The starting design is a 64-residue, three-helix minibinder set against a toxin from Hymenobacter crusticola, or possibly one domain of it.

Target: MRMRPEPIAYKLVSGDERRKNRTALSELDIAAADRAKYILRLTAYDYYVGPDPDTFNYPPPGEGPIWVFGTIVKGLEVYIKLQIGAYGAPPVCLSFHVAERTMTYPFRS

Starting design: DKYIYKIQNSPRMKYLKRFVLFLFSVIDDDDDVLSPTTRSALNSYFSLLTIQVIYLKKKKKKKQ

Folding the sequences together gives this model.
């Protein structure tokens, strides 16, 4: 059975963040493919922090700024870190895991 | 905020969400290369999302 392609690329990050991303699917009881539908439901009111334009010390040209959002998945608050908008490349999800601290949302009431 | 509500409920925003989800529902291929059309639709969607965040940041600055 072929796996359906993901609309958003997912990359490994720091070791601790990699661990949290790895365990998130079982913690949330979702399939890997379900992550995209939650990401595509984000609104501007789900914004937490960003953009983070650290392109000088980071990987090759073509990687865009980093934006962080939060949303509720299966009743749990989920931390979503996205790298968006560089050179026509698709967005990259760097983090998708249960938030370890309550997130703040600057544009929610 | 009426501007955010208009964008979130706009025909373009609804179309982009549905179009991207439809493309992935009918593509049965393990190829890692996204089509130019799919890539463009994703970029358009996230551009609309981030523009709204930038708008809200500017609005908050004016209130300060």
């Amino acid at each position: 059975m072929r796996m359906r392609p993901e609309p958003i690329a997912y990359k490994l990050v720091s070791g601790d963040e990699r661990r949290k991303n790895r365990t998130a699917l079982s913690e949330l009881d979702i399939a890997a493919a379900d992550r995209a539908k939650y990401i595509l439901r984000l609104t501007a009111y789900d914004y937490y922090v960003g953009p983070d334009p650290d392109t000088f010390n980071y990987p090759p040209p073509g990687e865009g700024p980093i934006w962080v959002f939060g949303t509720i998945v299966k009743g749990l608050e989920v931390y979503i870190k996205l790298q968006i908008g560089a050179y026509g490349a698709p967005p990259v999800c760097l983090s998708f895991h249960v938030a370890e601290r309550t997130m703040t949302y600057p544009f929610r009431s | 905020d009426k501007y955010i509500y208009k964008i979130q409920n706009s025909p373009r925003m609804k179309y982009l969400k549905r179009f991207v989800l439809f493309l992935f529902s009918v593509i049965d291929d393990d190829d890692d290369v996204l089509s130019p059309t799919t890539r463009s639709a994703l970029n358009s969607y996230f551009s609309l999302l981030t523009i709204q965040v930038i708008y809200l940041k500017k609005k908050k600055k004016k209130k300060q």

Helix 3 supplies most of the interface. Its F46 sits among the target's I39, L82, I84 and P91, while L49, V53 and L56 follow a largely hydrophobic surface from the target's L42 to F107. Helix 1 rests on the target's T43 and Y45, helix 2 reaches its L40, and an acidic loop meets its R2.

None of these binders has been made or tested, so every structure and binding effect is a prediction. Each step alters the current lead, initially the starting design, and only improvements carry forward.

What's the effect of I27N with D28Y on binding?

Prediction: Neutral. Binder position 27 lets go of the target's P5, but the new tyrosine settles against that proline, giving up the backbone hydrogen bond to the target's R2. One packing contact may replace the other.

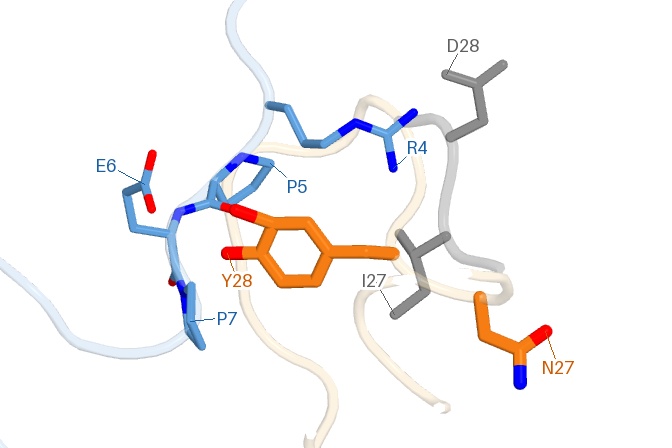
I27N and D28Y near target P5, with the old binder overlaid on the new pose, old side chains gray, new ones orange and target residues blue. Dashes in these pictures mark polar contacts in a single prediction; the text goes by what most predictions agree on, which may be fewer bonds.

Give a verdict on I4G with L49F: tighter, looser, or the same?

Prediction: Much looser. I4 lay against the target's Y45, and L49 against its L42, T43 and F69; the variant has no reliable placement. Glycine removes a side chain and phenylalanine may crowd its site, so either could be responsible.

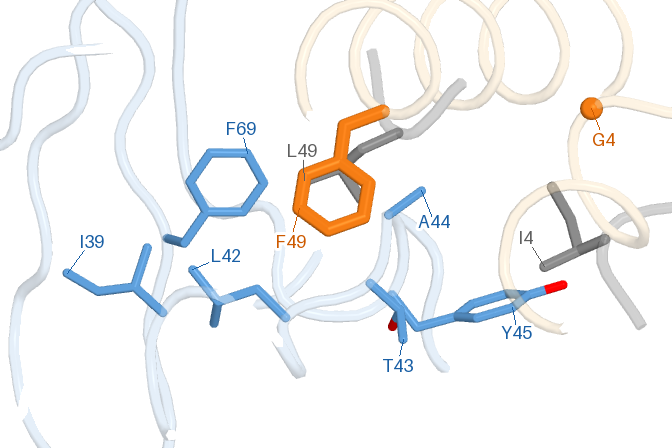
I4G and L49F with target L42, T43, Y45 and F69.

Do Q8L and D29N affect how the binder holds the target?

Prediction: They seem to: binding weakens sharply. Q8 rested on the target's T43, and D29 formed a salt bridge with its R2, which neutral asparagine cannot do. The new binding arrangement is too uncertain to reveal the cause.

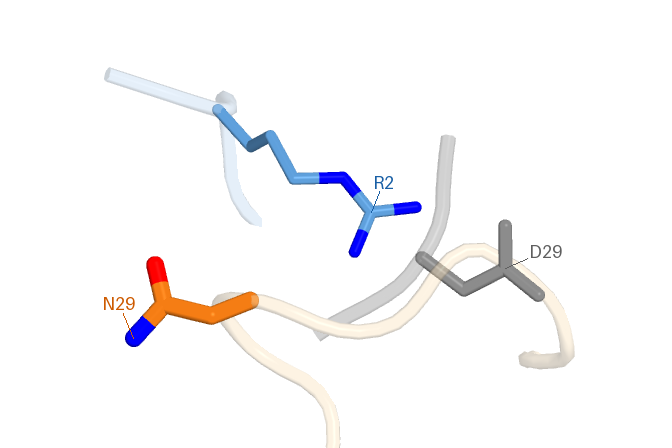
D29N near target R2, with the variant overlaid on the earlier pose.

Would skipping R39A with K63N mean missing a better binder?

Prediction: Yes, it binds better and becomes the current lead. Alanine keeps the contact with the target's P90, and position 63 has no lasting partner either way. The binder shifts: L21 gains the target's K37, N43 bonds to its G85 backbone, F24 trades its E6 and P7 for A36, and L34 leaves its P90. Removing the long arginine may permit this reseating.

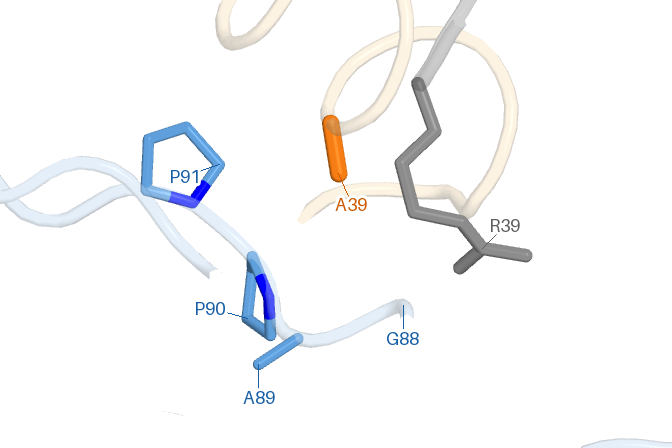
R39A beside target P90.

What is the effect of Q8V with F46H?

Prediction: Negative, strongly so. Valine only grazes the target's T43, where glutamine packed. Histidine keeps the target's L82, I84 and P91 but loses I39. A polar ring may suit this greasy patch poorly, though the loss at position 8 could matter as much.

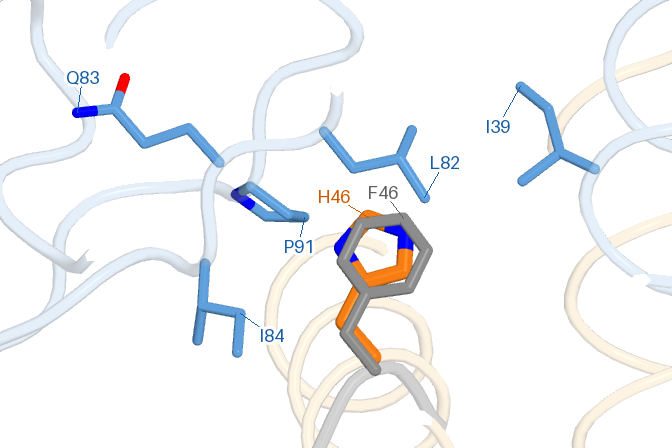
F46H among target I39, L82, I84 and P91.

Is binding tighter, looser, or the same with I4V and L49V?

Prediction: About the same. V4 still meets the target's Y45, and V49 keeps its T43 and F69 while losing L42. The binder's V53 and L56 also lose some packing, yet smaller aliphatic side chains appear tolerable at both sites.

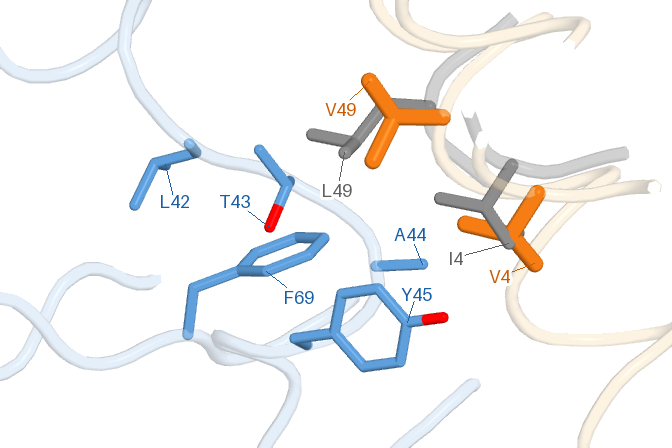
I4V and L49V with target L42, T43, Y45 and F69.

Tell me whether D28S with L56I affects binding.

Prediction: It seems to: binding weakens. Position 28 has no steady contact before or after. Isoleucine keeps the target's Y45 and F107 but loses A44, perhaps because it branches closer to the backbone. A new hydrogen bond from K60 to the target's P106 backbone apparently does not compensate.

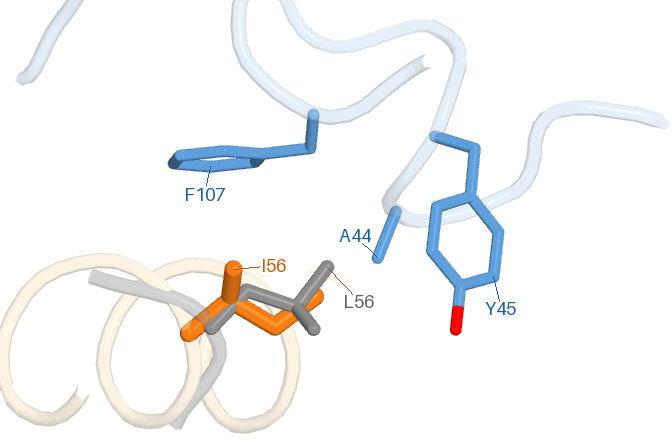
L56I with target A44, Y45 and F107.

If I drop L56I with K60Y from the panel, do I miss a better binder?

Prediction: No, binding declines. Tyrosine lies on the target's F107 as lysine did, the binder shifts, and I56 again loses the target's A44. The repeat casts suspicion on L56I, although neither step isolates it.

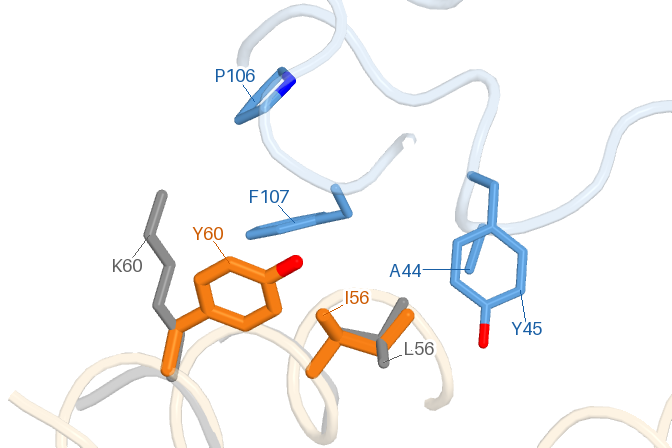
L56I and K60Y near target A44, Y45 and F107.

What's the effect of D29R with S47R?

Prediction: Positive, and both join the current lead. Serine only brushed the target's I84, whereas R47 lies along it and hydrogen bonds to the neighboring G85 backbone. Position 29 goes from no stable contact to grazing the target's A33, so R47, with its long stem and polar tip, is the likelier contributor.

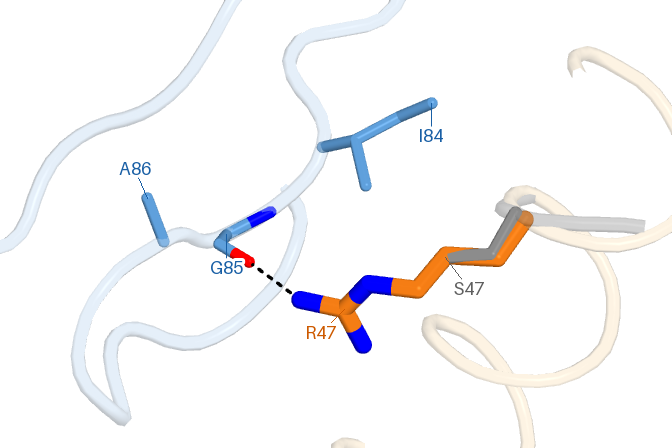
S47R beside target I84 and G85.

Give a verdict on D1S with I4E: tighter, looser, or the same?

Prediction: Much looser. Position 1 skims the target's Y45 either way, but E4 replaces packing on that ring with a hydrogen bond. The binder's own Y45 also loses a bond to the target's L42 backbone. A charged group is probably a poor substitute for nonpolar cover here.

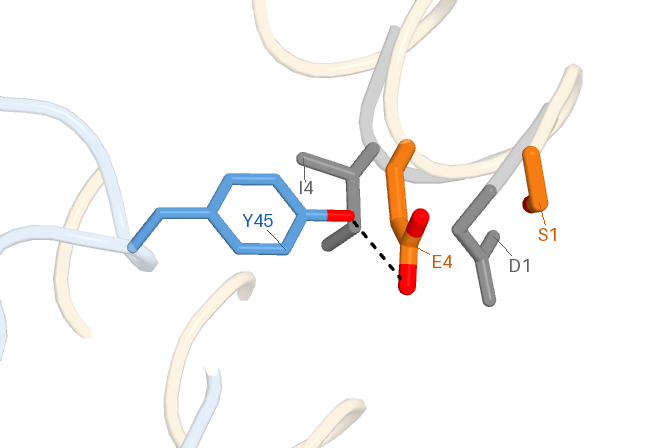
D1S and I4E around target Y45.

Does L21I with L49Q make a difference to binding?

Prediction: It seems to: binding weakens greatly. The leucines covered the target's K37 and L40 and its L42, T43 and F69, respectively, and the variant cannot be placed with confidence. A polar amide in the latter patch is a plausible cause, though L21I may contribute.

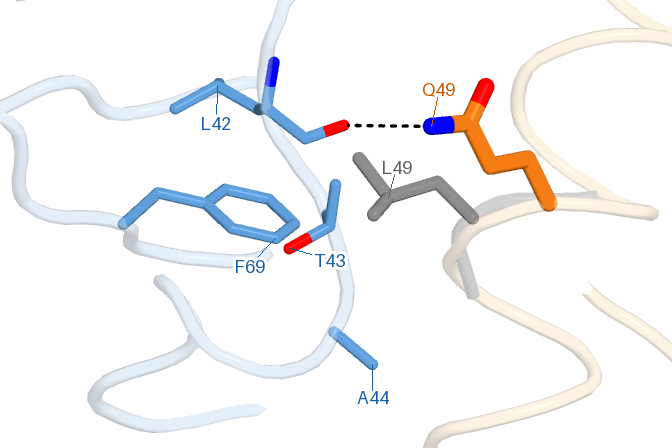
L49Q with target L42, T43 and F69.

Would leaving out N43D with F46L mean missing a better binder?

Prediction: No, it binds about the same. Aspartate lacks asparagine's hydrogen bond donor and loses the target's G85 and A89 backbones. Leucine keeps the target's I84 and P91 but not I39 or L82. The contacts do not explain why these losses cost so little.

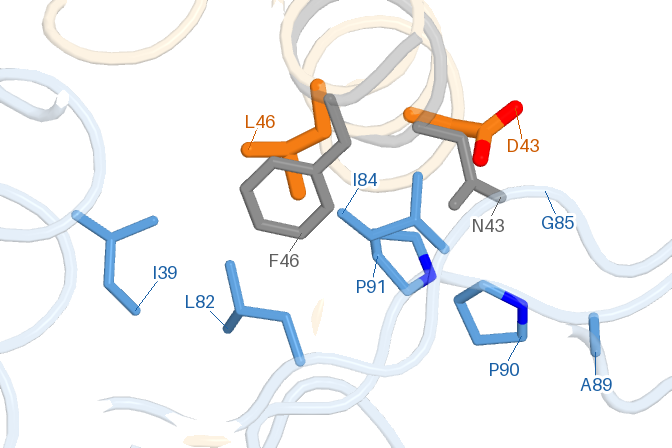
N43D and F46L near target I84, G85, A89 and P91.

How do D32M and T50Y affect binding?

Prediction: Negatively. D32 hovered near the target's R2, M3, R4 and R35, while methionine grazes only R35. Tyrosine keeps the target's W67 but exchanges I84 for P51 and F56. Lost charge attraction or an oversized ring could be the reason.

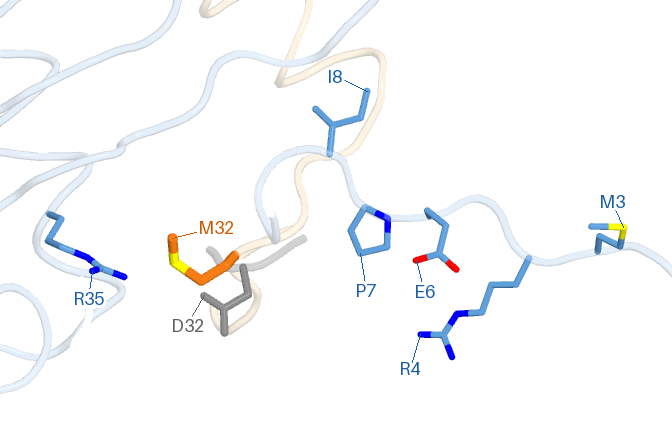
D32M near target M3, R4 and R35.

Tighter, looser, or the same with K17R and L21Y?

Prediction: About the same. Arginine turns a glancing contact with the target's L40 into a backbone hydrogen bond, and tyrosine covers its K37 and L40 as leucine did. The binder's R47 slips off the target's I84, possibly offsetting any gain.

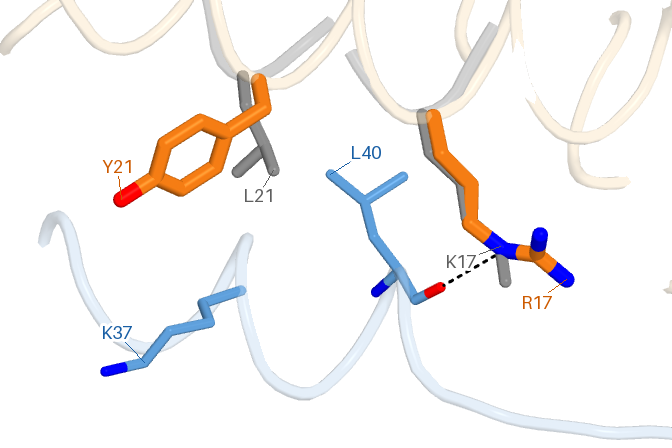
K17R and L21Y beside target K37 and L40.

Tell me whether Q8E with L34V affects binding.

Prediction: It seems to: binding weakens. Glutamate scarcely reaches the target's T43, where glutamine rested, and the shorter valine gives up the target's M1 and P91. Either loss of packing could account for the decline.

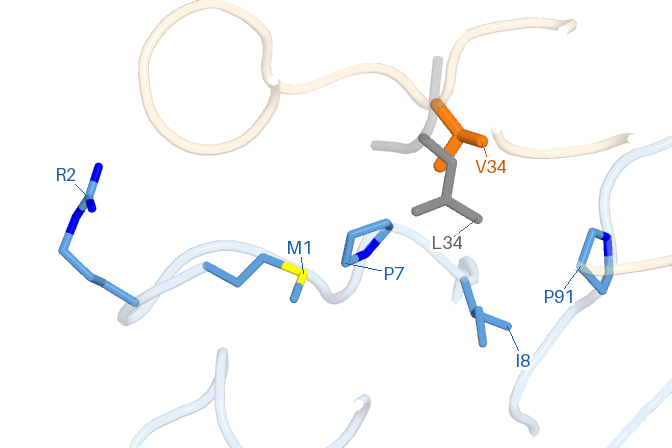
L34V near target M1 and P91.

If I drop T50L with K57M, do I miss a better binder?

Prediction: Yes, it binds better and becomes the current lead. Leucine meets the target's W67 and I84 as threonine did. Methionine gives up hydrogen bonds to the target's Y47 and G50, stays against Y47 and F107, and adds W67. Nonpolar side chains plausibly suit this aromatic surface, but neither substitution can take sole credit.

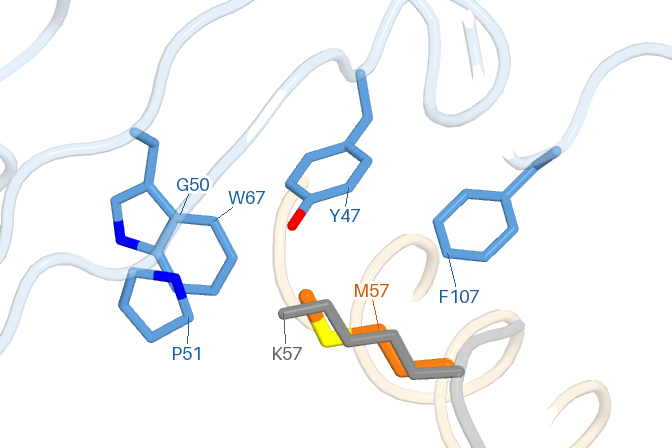
K57M among target Y47, W67 and F107.

What's the effect of N43R with F46Y?

Prediction: Negative. Arginine keeps the target's A89 and P91 and adds I84. Tyrosine loses the target's I39, gains Q83 and bonds to the V92 backbone. The added contacts do not explain the decline, though burying polar groups may carry a cost.

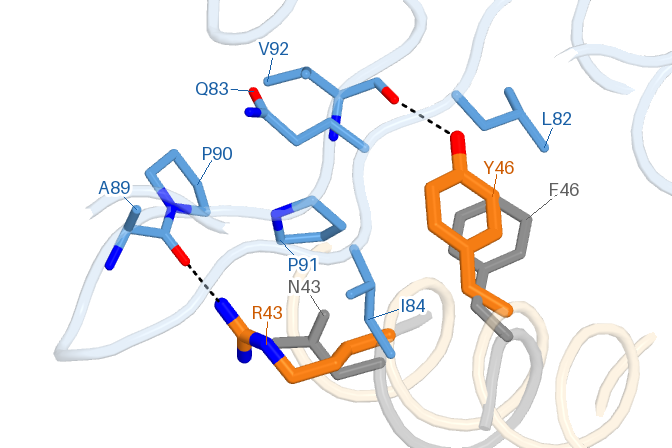
N43R and F46Y with target I84, A89, P91 and V92.

The best design overall carries D29R, R39A, S47R, T50L, K57M and K63N, and is predicted to bind far better than the start.

Final design: DKYIYKIQNSPRMKYLKRFVLFLFSVIDRDDDVLSPTTASALNSYFRLLLIQVIYLMKKKKKNQ

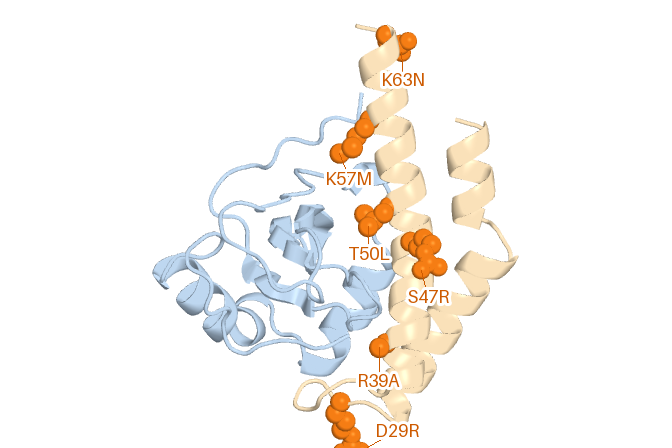
The final complex, with the target pale blue, the binder pale orange and substituted side chains as orange spheres.

The predictions favor a mostly hydrophobic face on helix 3: phenylalanine or leucine at 46 against the target's I84 and P91, leucine or valine at 49 against its F69, and L50, V53, L56 and M57 across its aromatic W67, Y47 and F107. At the edges they favor an aliphatic residue at binder position 4, glutamine at 8 and leucine at 34, with a small alanine at 39 and arginine at 47. The binder's Y45 supplies hydrogen bonds to the target's backbone.

Because the substitutions come in pairs, these preferences are inferences. With that caution, the predictions argue against glycine or glutamate at binder position 4, replacing Q8, polar rings at 46, a bulky ring or an amide at 49, and isoleucine at 56.